User: How does an antibody grip a surface where charged side chains lie among oily ones, and burying either kind beside the wrong partner has a cost? The target is endothelial lipase from Obtectomera, possibly a single domain.

Target sequence: MNHNTYWLYTRENMYESQELRMNDPDSLTKSNFNVSKNTVFVVHGWKGNGTNTISRILTSAFLSDGDVNVIVVDYSTNADLMYILAMEAVNQVGEFLGLFIDWLNTFGMSYETTHLVGFSLGAHVVGLAGRFCNGAIKRITALDPAGPLWYDNENRIQNTDADYVEVIHTNMLLFGFDGKIGDADFYPNGGIFMPECSINACSHSISYIYMAQ

Starting antibody Fv: VH: EVQLQESGPSLVKPSQTLSLTCSVTGDKKGLGERSWIRKFPGNKLEYMGYIGFSGSTKYHPSLKSRISITRDTSKNQHYLQLSSVTTEDTATYYCANKNMDYWGEGTLVTVSA VL: DIVLTQSPATLSVTPGDSVSLSCRASQSVDYRLHWYQQKSHESPRLLIKYTYALQSGIPSRFSGSGSGTDFTLSINSVETEDFGMYFCQQSESFPYTFGGGTKLEIK

Modelled complex:
């Protein structure tokens, strides 16, 4: 059952989202979406939503950096579940995101100009979406991918999920995945604990602040 | 563009092992998970099984005692072995990725004495 | 195993007609139902994945609908290149299974 919603931001509507609905061409043609611009998808983590801190910070950062389409993915219906259930729902969330990306491609959006950014549980969502698109997407950035129950999971993000996969590790031993994943893996301060933080939840979350810089 | 090609013998005797190779070209980082499908006379299609990213496999229950799917990632190939064949294994064999977006051309294998 | 029953077995039509092909599952496959076309001496070609998603390069006259156990492939204004076999396939439960096929032929 698809519970994903997709919220477009561009420089023409930086503060007022526009909903894009799969199989509703009017939602796309009446929006500010521009197929000739690069497109960035932003995917929140467990207990997140389309208006939370990561969604807002990354949207602002990408629009400040370039004239792009930013699509914020809200999978909060599934992300609000208990962790084990939310983790199991990631397959479904990733499949529907992949279908949505393929749908945009039929209207001219290029996989070569598409960038997926996922935080924590959302890192595995974008991995699955990339895999669903046969690894054709140009770039995935994974921000401290969720670690608990993912180490032996076949559905975790892998470097084959896009043309280029990069990972920022900030809390590897608890909330974040401990291990090499991408084509490039970055380990600020060793990747375990961040000096700006007093708790592991802060170290996990600071990954998207580092990305925004 | 991505191309898959089956190779192997077209005739196999009963009780022998059927061995096929799938060679893949034109993919950037590989097709990920790989599979084998067969089509019997009479247009019946059967998904035989797949090999996942970790090398783990999942096989059709009716074939589980006789089937092996393996791969060589350095050669971008995957393989089918089906032991103890009978005439009922006569079919056109296709290789594909797990979700069957890409298919090989197919190779007819006849099991006959 | 989930059994997919396709009907009719054969559908004879004149080019320009609009047709619907049925696929019924023995238990729910949710949205994980896919449609393939296979012409004589060719490999199957994926037309529609996940009930509705039209594959790149497939004409817009093809569409899919349904959910759960009842699914339909529709072809609006059949063209001569559309004749051949059509198979549905489910990926909800392993082993993945195919329907028995519908042959679309010229009247």
């Amino acid at each position: 059952m698809n519970h994903n919603t997709y919220w477009l931001y561009t420089r023409e509507n930086m503060y007022e989202s526009q909903e894009l609905r799969m199989n509703d061409p009017d939602s796309l043609t009446k929006s500010n979406f521009n197929v000739s611009k690069n497109t960035v998808f932003v995917v929140h983590g467990w207990k997140g939503n389309g208006t939370n801190t990561i969604s807002r910070i990354l949207t602002s950062a990408f629009l400040s950096d370039g004239d792009v389409n930013v699509i914020v993915v809200d999978y909060s219906t599934n992300a609000d579940l208990m962790y084990i259930l939310a983790m199991e729902a990631v397959n479904q969330v990733g499949e529907f995101l992949g279908l949505f990306i393929d749908w945009l491609n039929t209207f001219g959006m290029s996989y070569e100009t598409t960038h997926l950014v996922g935080f924590s549980l959302g890192a595995h969502v974008v991995g699955l979406a990339g895999r669903f698109c046969n690894g054709a997407i140009k770039r995935i950035t994974a921000l401290d991918p969720a670690g608990p129950l993912w180490y032996d999971n076949e559905n975790r993000i892998q470097n084959t999920d896009a043309d280029y996969v990069e990972v920022i590790h900030t809390n590897m031993l608890l909330f974040g995945f401990d291990g090499k994943i991408g084509d490039a893996d970055f380990y600020p301060n060793g990747g375990i604990f961040m000096p700006e933080c007093s708790i592991n939840a802060c170290s996990h979350s600071i990954s998207y602040i580092y990305m925004a810089q | 563009e991505v191309q898959l090609q089956e190779s192997g013998p077209s005739l196999v005797k009963p009780s022998q092992t059927l061995s096929l190779t799938c060679s893949v070209t034109g993919d950037k980082k590989g097709l990920g998970e790989r599979s084998w499908i067969r089509k019997f006379p009479g247009n019946k299609l059967e998904y035989m099984g797949y090999i996942g990213f970790s090398g783990s496999t999942k096989y059709h229950p009716s074939l589980k005692s006789r089937i092996s799917i393996t791969r060589d990632t350095s050669k971008n190939q995957h393989y089918l072995q089906l032991s103890s064949v009978t005439t009922e294994d006569t079919a056109t064999y296709y290789c594909a990725n797990k979700n069957m977006d890409y298919w090989g051309e197919g190779t007819l294998v006849t099991v006959s004495a | 195993d989930i059994v997919l029953t396709q009907s009719p077995a054969t559908l004879s039509v004149t080019p320009g007609d609009s047709v619907s092909l049925s696929c019924r599952a023995s238990q729910s496959v949710d949205y994980r139902l896919h449609w393939y076309q296979q012409k004589s001496h060719e490999s199957p070609r994926l037309l529609i994945k996940y009930t509705y998603a039209l594959q790149s390069g497939i004409p817009s006259r093809f569409s899919g609908s349904g959910s759960g156990t009842d699914f339909t492939l529709s072809i609006n204004s059949v063209e001569t290149e559309d004749f051949g076999m059509y198979f549905c396939q489910q990926s909800e439960s392993f082993p993945y299974t195919f329907g028995g096929g519908t042959k679309l032929e010229i009247k």

Advisor: It has to match both shape and chemistry. All structures and outcomes here are computed from models, not measured. Numbering runs sequentially along each chain, with no antibody scheme, and each variant is compared with the best design so far.

User: What does heavy-chain N99→R do?

Advisor: N99, in CDR-H3, has no steady target contact. The variant comes out ahead in the prediction, and the substitution is kept. Arginine only grazes target R131 and F132, so its reach may help, but these contacts explain little.

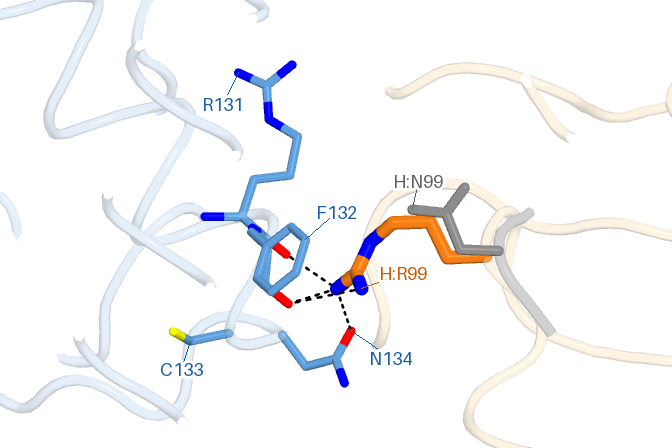
Heavy-chain N99→R near target R131, F132 and N134, with the old side chain gray, the new one orange and target residues blue. Dashes in these pictures mark polar contacts in a single prediction; some don't hold up in repeat predictions, and the text doesn't count them.

User: And light-chain K49→W?

Advisor: This framework lysine forms a salt bridge with target D102 and rests against F132. Predicted binding is reduced. Tryptophan packs against target L99 and F132, but the salt bridge goes and neighboring light-chain contacts with target E95 are lost. Extra bulk apparently cannot replace the charge pair.

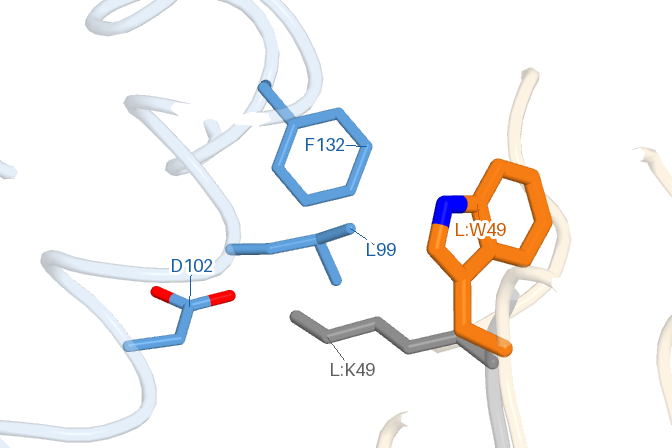
Light-chain K49→W with target L99, D102 and F132.

User: What about heavy-chain R99→F?

Advisor: The arginine brushes target R131 and F132. The calculation disfavors the change. Phenylalanine packs against both, which suggests that contact area matters less here than a charged, hydrogen-bonding tip.

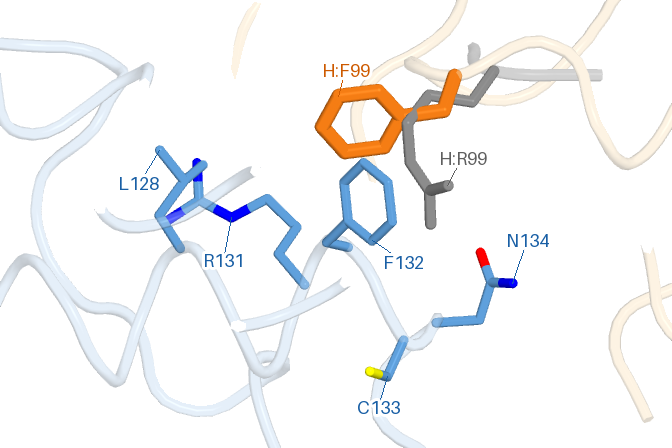
Heavy-chain R99→F with target R131, F132 and N134.

User: How does heavy-chain E33→H fare?

Advisor: E33, in CDR-H1, sits near the like charge of target E154. The variant falls far behind in the prediction. No reliable pose emerges, so contacts cannot explain why removing an apparent repulsion is costly.

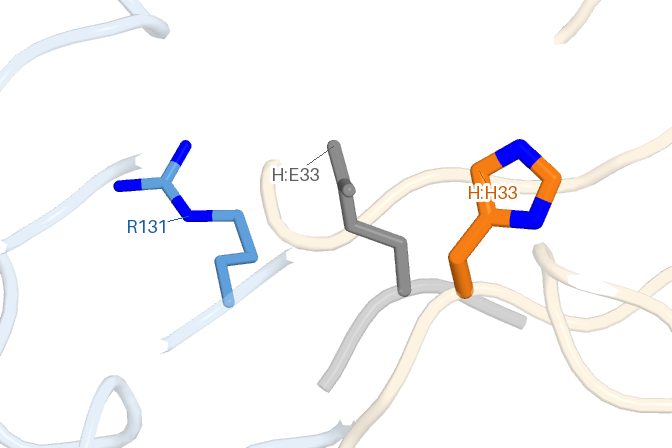
Heavy-chain E33→H beside target R131.

User: And heavy-chain R99→L?

Advisor: Again the substitution replaces light contact with target R131 and F132. This variant is expected to be a much weaker binder. Leucine packs only against F132 and, like phenylalanine, probably lacks the polar end this position prefers.

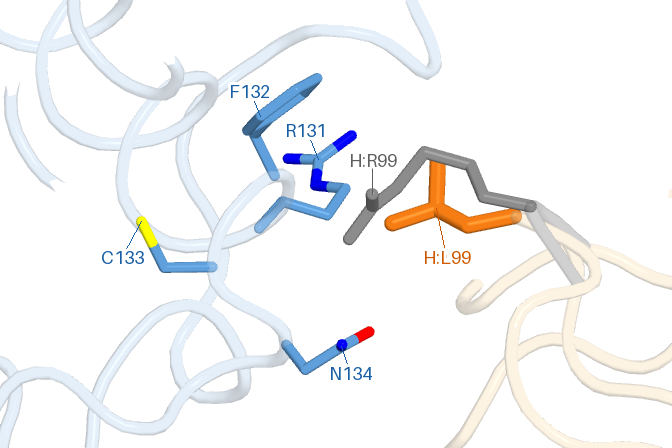
Heavy-chain R99→L with target R131, F132 and N134.

User: What happens with light-chain S56→L?

Advisor: S56, at the edge of CDR-L2, just reaches target N105. The change is computed to be unfavorable. Leucine finds no steady partner and may leave an oily group exposed, though the contacts offer little explanation.

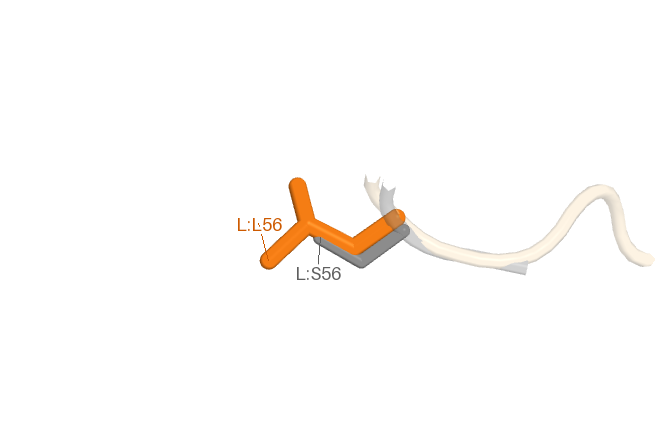
Light-chain S56→L, with the old binder laid onto the new pose and no target residue close enough to draw.

User: What about light-chain R32→F?

Advisor: R32, in CDR-L1, makes a salt bridge with target E95. Predicted binding is sharply reduced, and the complex has no dependable pose. Phenylalanine cannot pair with a carboxylate, so the lost charge is a likely cause.

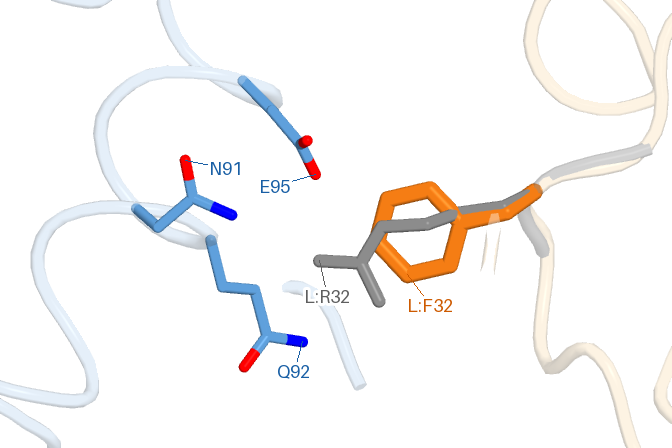
Light-chain R32→F laid onto the earlier design's pose, near target N91, Q92 and E95.

User: And light-chain A53→Q?

Advisor: This CDR-L2 alanine hardly reaches target L99. The calculation favors the variant, which becomes the best design so far. Glutamine hydrogen-bonds to the backbone of L99 and lies against L99 and W103. That seems to outweigh losing the light-chain Y31 hydrogen bond to target E95 and light-chain K49's packing against target F132.

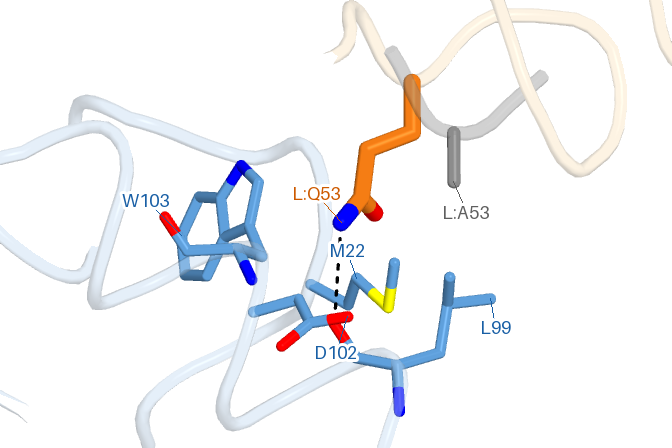
Light-chain A53→Q with target L99, D102 and W103.

User: What does heavy-chain R99→E do?

Advisor: In the current model, R99 packs against target F132 and hydrogen-bonds to its backbone. The substitution is computed to be highly unfavorable, leaving no trustworthy pose. Glutamate cannot donate that bond. Taken with asparagine, phenylalanine and leucine, this points to a preference for a long, positive donor.

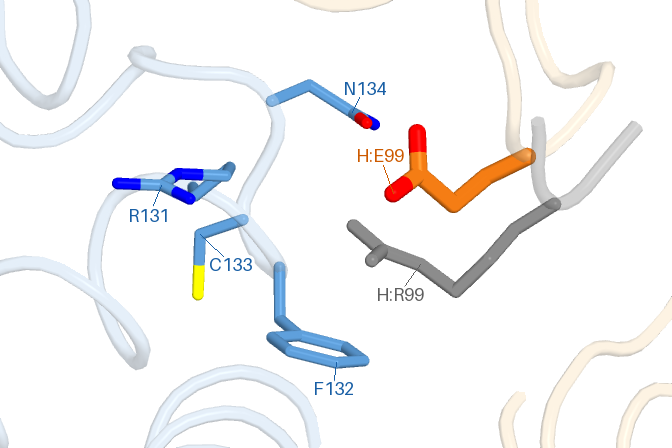
Heavy-chain R99→E with target R131, F132 and N134.

User: How about heavy-chain G52→Y?

Advisor: G52, in CDR-H2, makes only glancing contact with target E154. The variant is expected to be a stronger binder and is carried forward. Tyrosine packs against E154, as heavy-chain S56 now does, although heavy-chain F53 loses a backbone hydrogen bond there. Heavy-chain E33 trades its closeness to E154 for a salt bridge with target R131, and heavy-chain L31 meets target N134. The ring plausibly fills a gap and helps its neighbors settle.

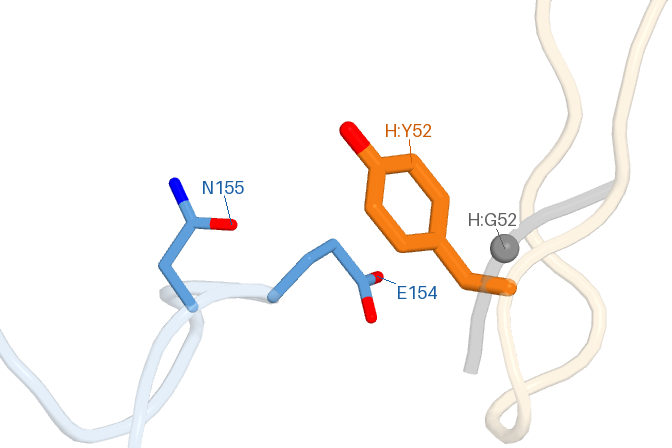
Heavy-chain G52→Y with target E154 and N155.

User: And light-chain L54→W?

Advisor: L54, in CDR-L2, skims target T106. Predicted binding is essentially unchanged, so leucine stays. Tryptophan also only skims T106, suggesting that the position is too peripheral for size to help.

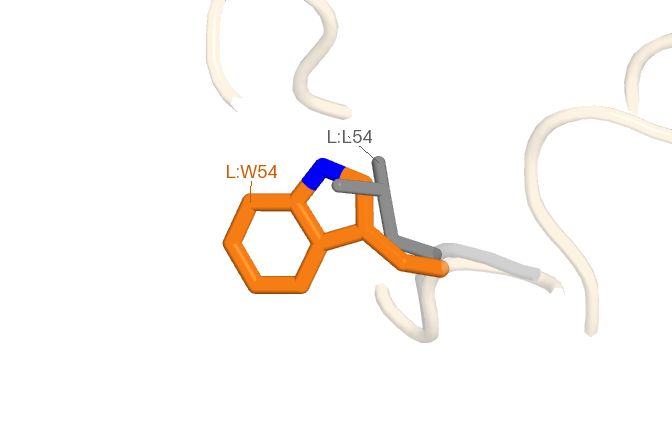
Light-chain L54→W, with no target residue close enough to draw.

User: What about heavy-chain F53→Y?

Advisor: F53, in CDR-H2, lies against target Q158 and T160. The two designs come out about level in the prediction, and phenylalanine remains. Tyrosine keeps only the T160 contact, and its hydroxyl appears to add nothing.

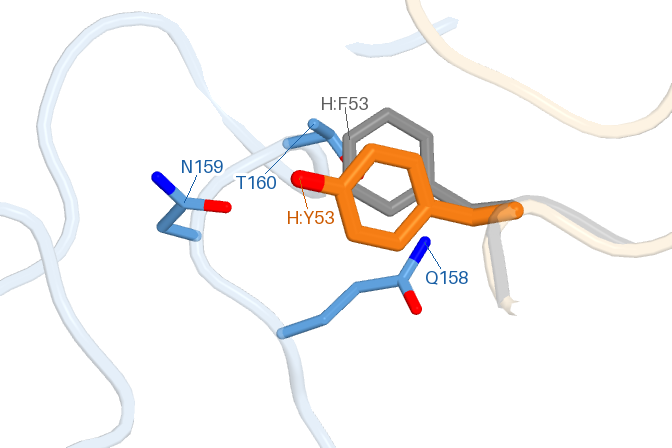
Heavy-chain F53→Y with target Q158, N159 and T160.

User: How does light-chain Y50→L fare?

Advisor: Y50, in CDR-L2, hydrogen-bonds to target E95 and packs against E95, L99 and F132. The calculation strongly disfavors the variant. Leucine keeps L99 and F132 but loses E95, and heavy-chain contacts with target N134 and E154 also slip. Tyrosine probably fits because it serves both the oily patch and the acid beside it.

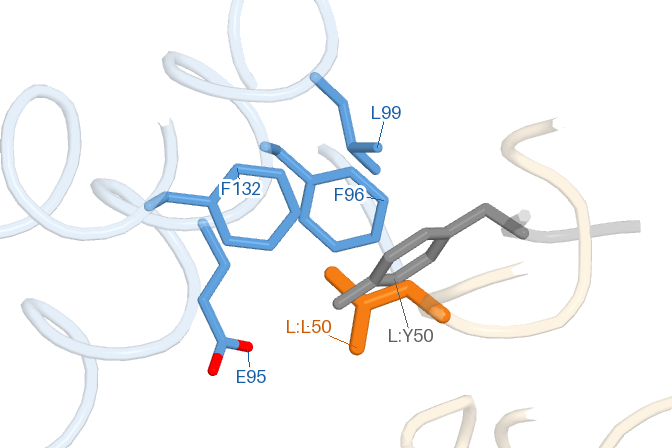
Light-chain Y50→L with target E95, F96, L99 and F132.

User: And light-chain R32→Y?

Advisor: R32 now rests against target F96 as well as pairing with E95. The variant comes out behind in the prediction. Tyrosine merely brushes target Q92, E95 and F96, and light-chain Y50 stops packing against E95. Neither aromatic residue matches arginine, which again implicates the charge.

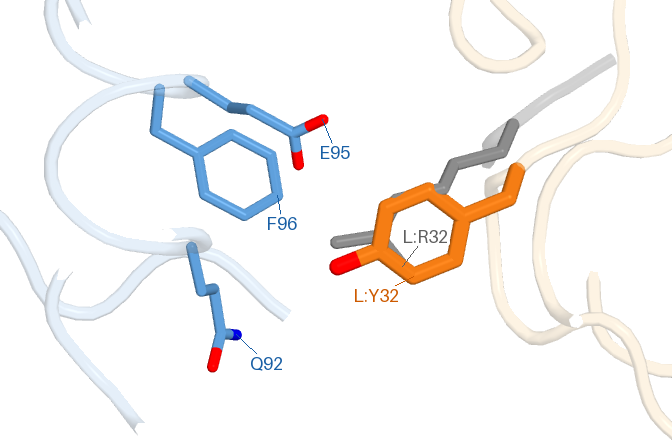
Light-chain R32→Y with target Q92, E95 and F96.

User: Which design is best overall?

Advisor: The one with heavy-chain N99→R + heavy-chain G52→Y + light-chain A53→Q. It is expected to be a much stronger binder than the start, and its interface is modeled with confidence.

Final sequence: VH: EVQLQESGPSLVKPSQTLSLTCSVTGDKKGLGERSWIRKFPGNKLEYMGYIYFSGSTKYHPSLKSRISITRDTSKNQHYLQLSSVTTEDTATYYCANKRMDYWGEGTLVTVSA VL: DIVLTQSPATLSVTPGDSVSLSCRASQSVDYRLHWYQQKSHESPRLLIKYTYQLQSGIPSRFSGSGSGTDFTLSINSVETEDFGMYFCQQSESFPYTFGGGTKLEIK

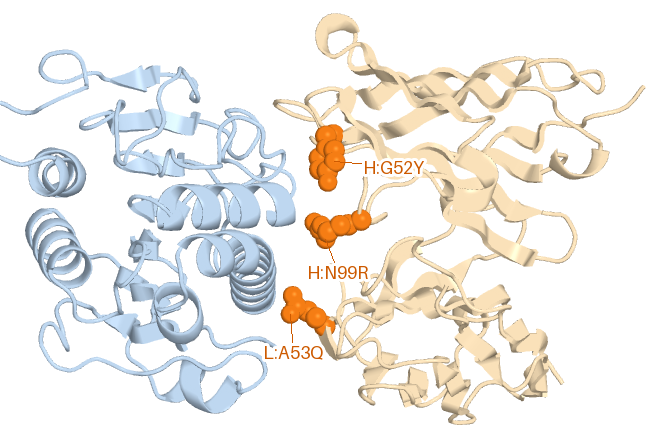
The whole final complex, with the target pale blue, the binder pale orange and side chains that differ from the start as orange spheres.

User: So what does this target want from a binder?

Advisor: Along the target helix bearing E95 and D102, the predictions favor positive partners for those acids, light-chain R32 and K49 respectively. They also favor side chains that both pack and hydrogen-bond: light-chain Y50 at target E95, L99 and F132, and light-chain Q53 at target L99 and W103.

On the heavy chain, they favor the long, positive R99, which bonds to target N134 and the F132 backbone, the acidic E33 opposite target R131, and the Y52 ring against target E154. Either aromatic residue tested serves at heavy-chain 53. Heavy-chain K28 and K29 pair with target E112 and D183, and heavy-chain S54 and S56 hydrogen-bond to target E154, though no variant tests these.

The predictions argue against swapping the charged contacts or light-chain Y50 for oily side chains, or putting an acid at heavy-chain 99. Added bulk at peripheral light-chain 54 and 56 brings no computed gain.